# Minibinder substitutions at a bacterial nitroreductase domain

The target was a bacterial nitroreductase domain-containing protein, possibly a single domain of it. Its binding site combined a largely hydrophobic helical surface with several loops, including a proline-rich stretch near the C-terminus.

Target sequence: MNVYEAIHQRRSHRMYQPEIPPREVMERVIEAALWAPSGTNAQAWEITVMAGKVRDEFVELVSRAAKYLLPDLQKAGIPEKGQEFVMKFFKNLGGAPVVIAVTIYKNPDSGMHMANIQSGAALFQNLLLAAHAEGLGTCWMTGANYLEKEMLKALGKEDQQLLAITPIGYSAKEPSAPPRKDREVRWLGF

The binder was a 65-residue minibinder with three helices.

Starting sequence: SELYDDMFTQVYDNTGFTEDEVIEFIEEIMEPGKKKYPNPTDEEYEEILEEAYEKQELFFDFLEM

The two are predicted to dock like this:
Amino acid sequence: MNVYEAIHQRRSHRMYQPEIPPREVMERVIEAALWAPSGTNAQAWEITVMAGKVRDEFVELVSRAAKYLLPDLQKAGIPEKGQEFVMKFFKNLGGAPVVIAVTIYKNPDSGMHMANIQSGAALFQNLLLAAHAEGLGTCWMTGANYLEKEMLKALGKEDQQLLAITPIGYSAKEPSAPPRKDREVRWLGF
Amino acid sequence: SELYDDMFTQVYDNTGFTEDEVIEFIEEIMEPGKKKYPNPTDEEYEEILEEAYEKQELFFDFLEM
């Protein structure tokens, strides 16, 4: 699979099969993620991969964060069926057998801290593309921020910032691409 | 319309909803616009759909929060 195919085909998956991917597959995905560029080549990130009972405990913590979303779903006018689906998804992250968390180092300089956030996002995008190339589904989630302190404690990374989490596994239902917005690109000097 | 068909496909493929449940979901997110324009012109109908699509995108954003 070439890089353009991966970029165009990657989707957010919300329903997963229970099989844990082979360790060597997961290692290739993680290695690809770690090749992301970073500010000053600092590589100010850490990756935690969770399966089994550890995954179950972490997902239970994520599911508790979802309760803070329910008033927002209702205020946004999301239909009750949609509210139920969101709560169901957060309960077990679509049944995914593995969850990956990415954390970043804090920096007291705001510019350097922004560079760490941007570097972490580059890592996360590499992770999603490599997972797709291995036949795995993912879903970039940032809603864990409601319980970030507790999640960081569970990860043993209390001195860091939670960048994002993703479920990962073989898909149980293939998602379709959303429409792309028409965006003008400005070509100055051409 | 193409936008309605895209909305239907996105909800159907990205959830476990039946076709009837997808139709009901979309009708509910269109309701505020239909109350604003009870006898819409073609342009007003497209506005109803565009506003409903923004709500549908917000629904999917909650799945990533």

All structures and outcomes described here came from computation, not experiment. Each round began from the best design so far, called the reference, and was compared with it.

## Round 1: F59→M

F59→M appeared to have little effect on predicted binding, so the starting design remained the reference. In binder helix 3, F59 lay against target I78, G82, F85 and V86. Methionine kept all but V86, suggesting that a long, flexible hydrophobic chain could stand in for the ring.

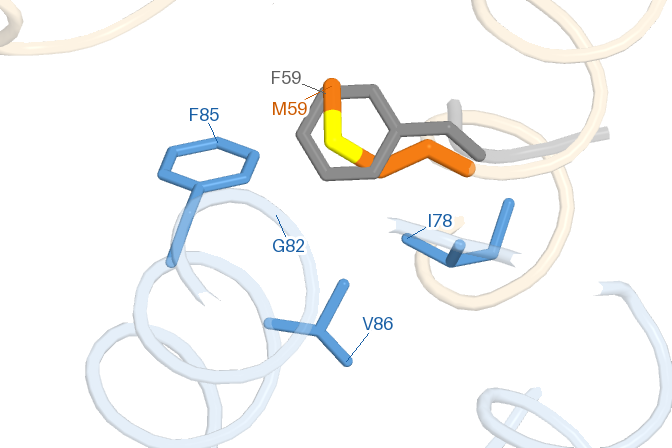
F59→M, with the old side chain gray, the new one orange, and target I78, G82, F85 and V86 blue. Dashes in these pictures mark polar contacts in a single prediction; some don't hold up in repeat predictions, and the text doesn't count them.

## Round 2: Q10→M

For the binder carrying Q10→M, modelled association was on par with the reference, and the substitution was not kept. Either side chain rested on target P178 from helix 1, so the added hydrophobicity found no new partner.

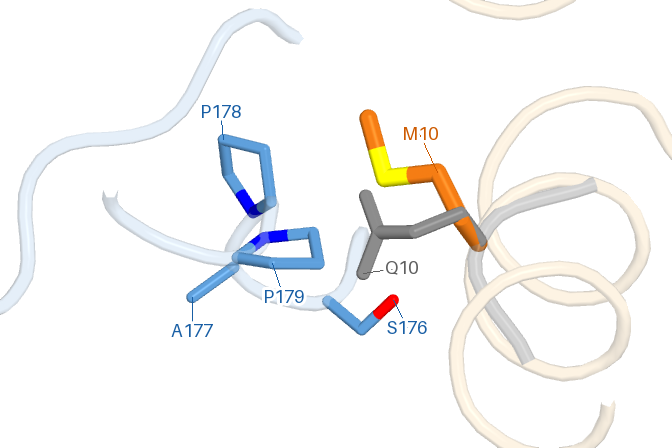
Q10→M beside target S176, A177, P178 and P179.

## Round 3: Y53→W and L63→I

Together, Y53→W and L63→I in helix 3 increased the binder's predicted affinity, and this design became the reference. W53 covered target P179 as tyrosine had. I63 lost contact with target R14, stayed against F85, V86 and F89, and added a backbone-to-backbone hydrogen bond with T142. Binder D61 also bonded to target T142. Better anchoring of the helix end may have helped, though neither substitution was tested alone.

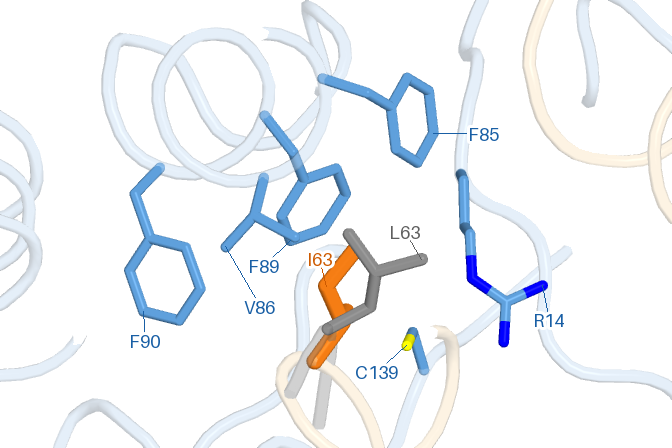
L63→I among target R14, F85, V86 and F89.

## Round 4: F62→L

Following F62→L, the binder was predicted to bind far less tightly, so F62 stayed. Its ring in helix 3 spanned target D72, L73, A76 and V86, whereas leucine reached only D72 and L73. The smaller side chain probably left this patch underfilled.

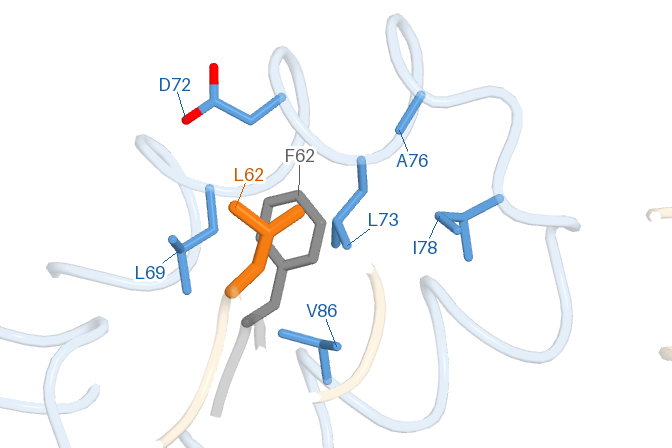
F62→L facing target D72, L73, A76 and V86.

## Round 5: F25→M

Introduced into helix 2, F25→M severely compromised computed affinity and was dropped. Methionine touched target P79 and G82 just as phenylalanine had, so the local contacts did not explain the loss. Elsewhere, hydrogen bonds from binder Q10 to target S176 and binder D61 to target T142 disappeared.

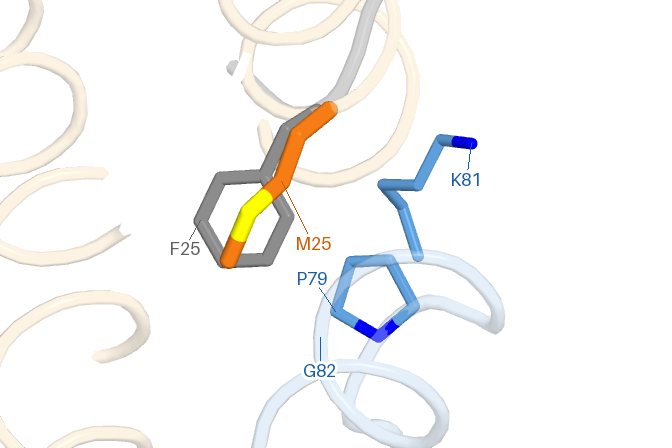
F25→M near target P79, K81 and G82.

## Round 6: E64→S

E64→S appeared to improve predicted binding and was carried forward. In the binder's C-terminal tail, glutamate had formed a hydrogen bond with target S12 and a salt bridge with R14. Serine instead hydrogen-bonded to R14, touched C139 and bonded through its backbone to T142, while the backbone of binder M65 picked up target S12. A small polar residue may have let the tail settle closer to these loops.

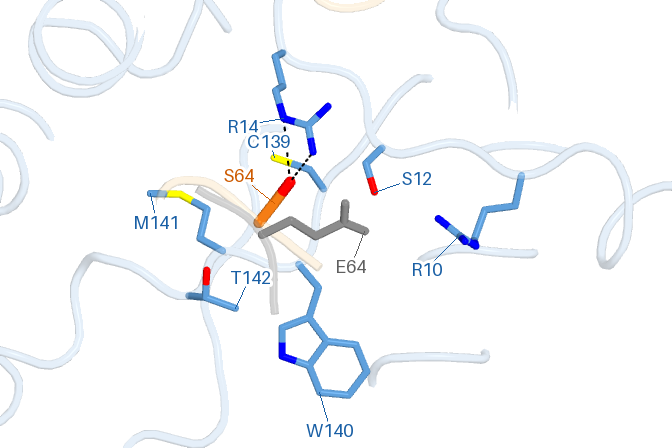
E64→S amid target S12, R14, C139 and T142.

## Round 7: G16→D and W53→L

With G16→D and W53→L, modelled association was favored over the reference, and both were adopted. In the loop after helix 1, glycine had only grazed the target; aspartate leaned on target F85 and formed a salt bridge with K88. Binder L53 still met target P179. The new charge pair was a plausible cause, although this round did not separate the substitutions.

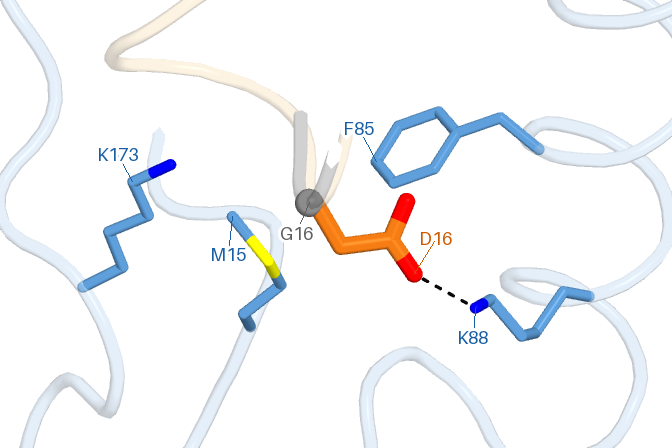
G16→D near target M15, F85, K88 and K173.

## Round 8: Y12→K and E28→R

The Y12→K and E28→R changes did not appreciably alter predicted affinity, and the reference stood. Binder position 12 bonded to target K173 through its backbone, which lysine could do equally well. Position 28 in helix 2 touched target P79 with either charge.

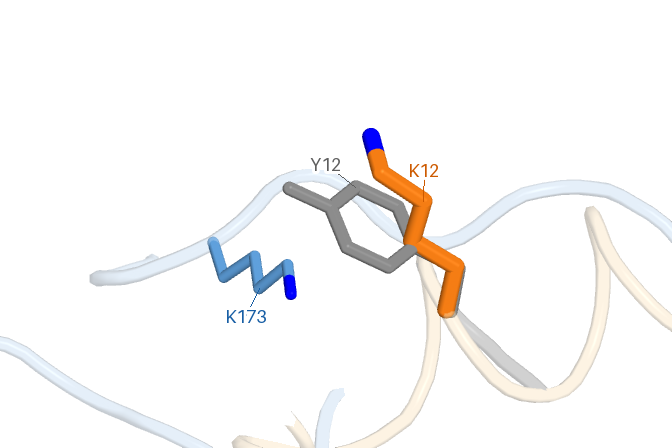
Y12→K beside target K173.

## Round 9: N14→Q and I63→L

Following N14→Q and I63→L, the binder was expected to bind less tightly, and neither was kept. In helix 1, Q14 traded a hydrogen bond to the target S176 backbone for one to R14. Binder L63 retained its hydrophobic contacts but lost the backbone bond with target T142. This mirrored round 3, though either substitution could have been responsible.

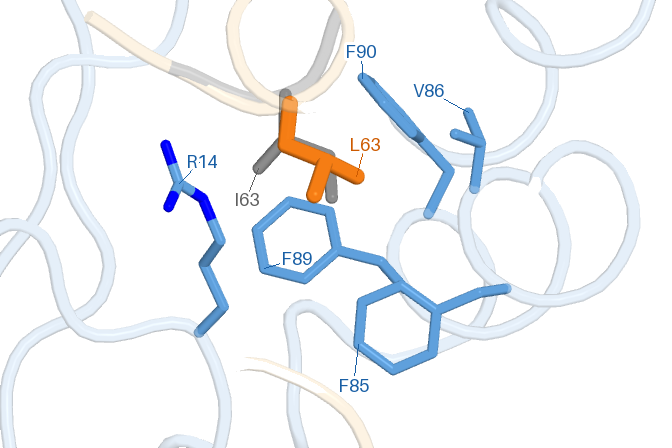
I63→L among target R14, F85, V86 and F89.

## Round 10: N14→D and F25→L

Introduced together, N14→D and F25→L gave a much lower computed affinity and were discarded. Binder D14 gained a salt bridge with target R14, while binder L25 kept target P79 but lost G82. Given round 5, removal of the ring was the likelier cause.

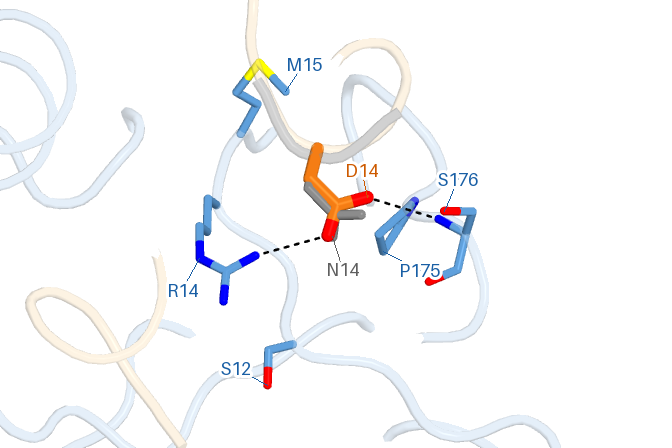
N14→D near target R14, P175 and S176.

## Round 11: Q10→R and E28→K

Q10→R with E28→K appeared to leave predicted binding about the same, and the reference was retained. Binder R10 added contact with target A177 and a hydrogen bond to the S176 backbone, perhaps offset by the nearby positive charge of target R14. Binder K28 still touched target P79.

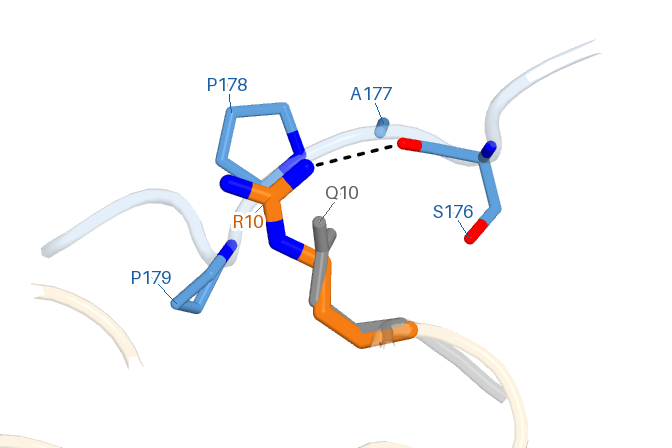
Q10→R alongside target S176, A177 and P178.

## Round 12: K55→Q and F59→V

For the binder carrying K55→Q and F59→V, modelled association was strongly disfavored, and the pair was dropped. Q55 preserved the hydrogen bond to the target A76 backbone, but V59 fell short of target F85 and V86. Since the tolerated methionine had still reached F85, valine was probably too short.

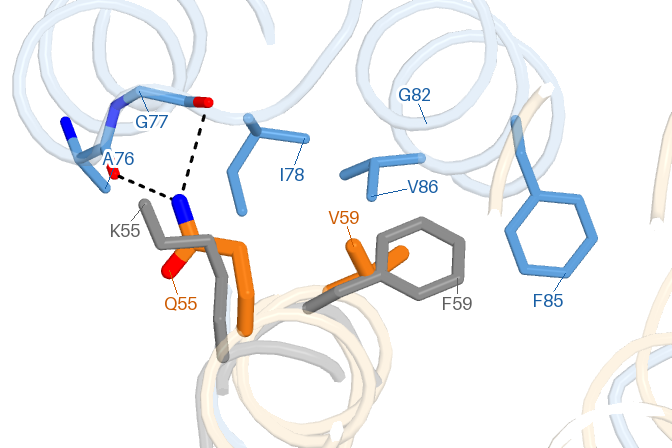
F59→V and K55→Q facing target A76, I78, G82, F85 and V86.

## Round 13: K55→L

Within helix 3, K55→L left predicted affinity essentially unaltered and was not adopted. Leucine exchanged the hydrogen bond to target A76 for nonpolar contact with I78, apparently an even trade.

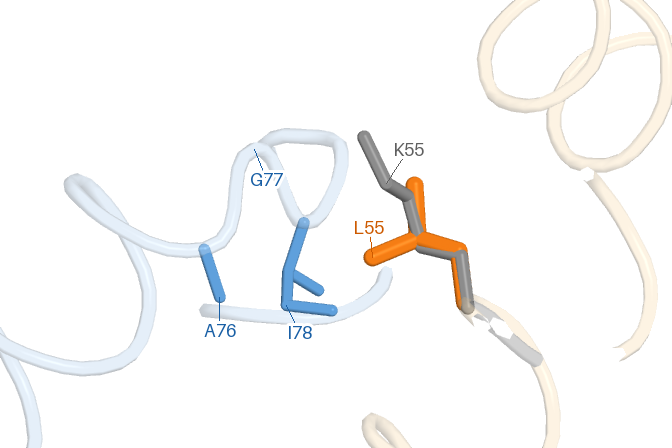
K55→L beside target A76, G77 and I78.

## Round 14: D16→S and E28→P

After D16→S and E28→P, the binder was predicted to hold the target less tightly, so the reference stood. S16 lost the salt bridge to target K88 and only brushed F85. Binder P28 still met target P79, but proline could have strained helix 2, leaving the cause uncertain.

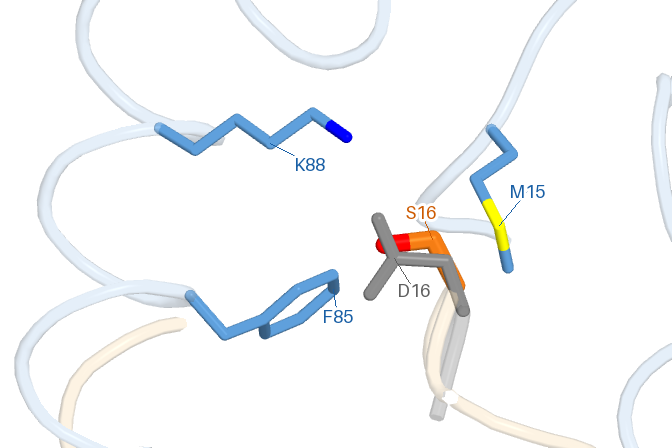
D16→S near target M15, F85 and K88.

## Round 15: T9→N and F60→I

Introduced into the binder, T9→N and F60→I gave a sharply reduced computed affinity and were rejected. In helix 1, N9 lost the backbone hydrogen bond to target S176. In helix 3, I60 replaced the ring's packing against target R14 with a backbone hydrogen bond. Either loss could have mattered.

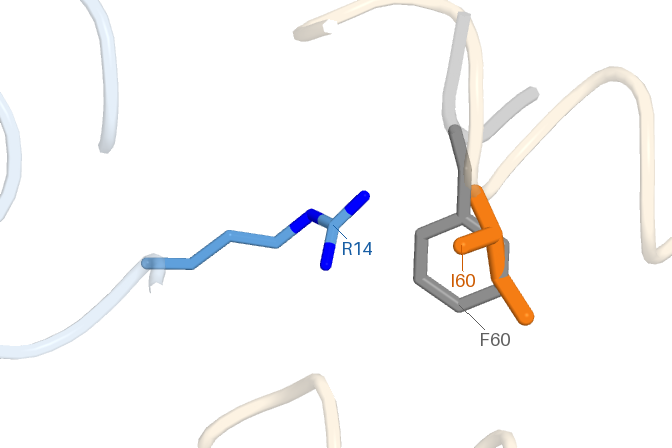
F60→I beside target R14.

## Round 16: F17→D

F17→D appeared to impair predicted binding severely, so F17 stayed. This binder loop residue had lain against target K81 and F85. Aspartate touched only K81, without forming a salt bridge, and binder D16 also lost target F85. The loop probably depended on aromatic packing here.

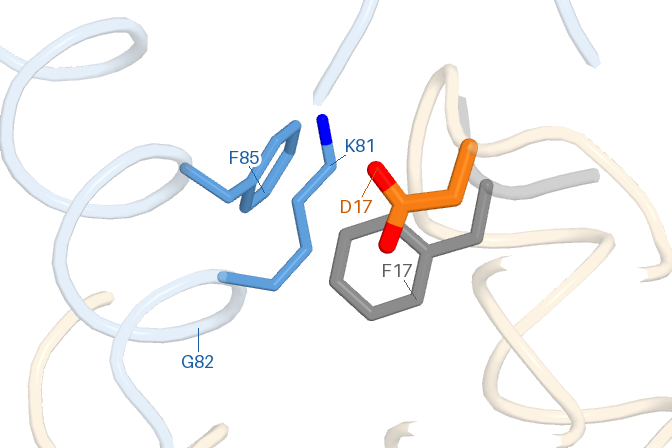
F17→D facing target K81, G82 and F85.

## Round 17: D16→F

For the binder carrying D16→F, modelled association was disfavored relative to the reference, which was retained. Phenylalanine contacted target M15 and F85 but gave up the salt bridge to K88. Together with the glycine and serine variants, this suggested that charge mattered more here than bulk.

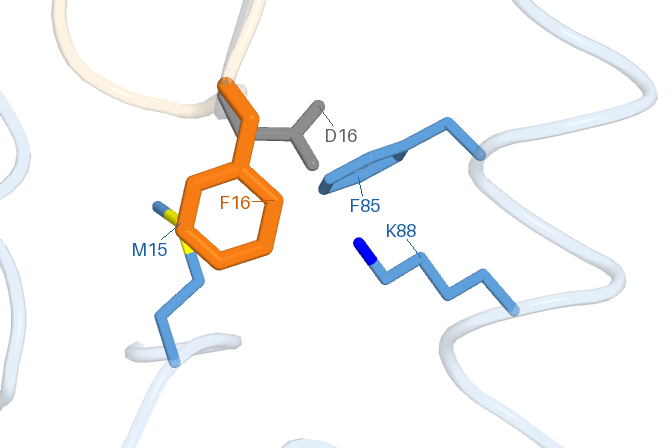
D16→F near target M15, F85 and K88.

## Final design

The best design came from round 7. It differed from the start by G16→D, Y53→L, L63→I and E64→S, and was predicted to bind far better, with a confidently modelled interface.

Final sequence: SELYDDMFTQVYDNTDFTEDEVIEFIEEIMEPGKKKYPNPTDEEYEEILEEALEKQELFFDFISM

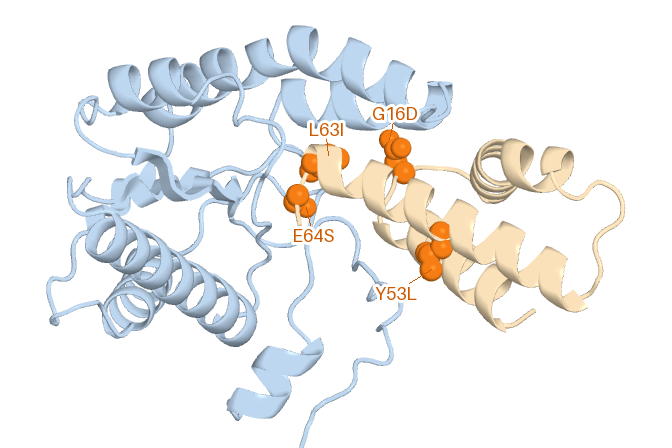
The final complex, with the target pale blue, the binder pale orange and side chains that differ from the start as orange spheres.

## What the predictions favored

The predictions favored a hydrophobic core against the target's helical surface, built on phenylalanines at binder positions 17, 25 and 62. Position 59 accepted phenylalanine or methionine, each long enough to reach target F85. Isoleucine was favored over leucine at 63, although only in paired substitutions.

Around that core, the preferred binder had aspartate at 16, opposite target K88, and a small polar serine at 64, near target R14 and T142. Binder positions 10, 12 and 55 tolerated the changes tried, and 28 accepted either charge.

The clearest changes to avoid were replacing the rings at binder positions 17, 25 or 62, or trading the charge at 16 for bulk. Paired substitutions also cautioned against valine at 59, proline at 28, and replacing T9 and F60 together.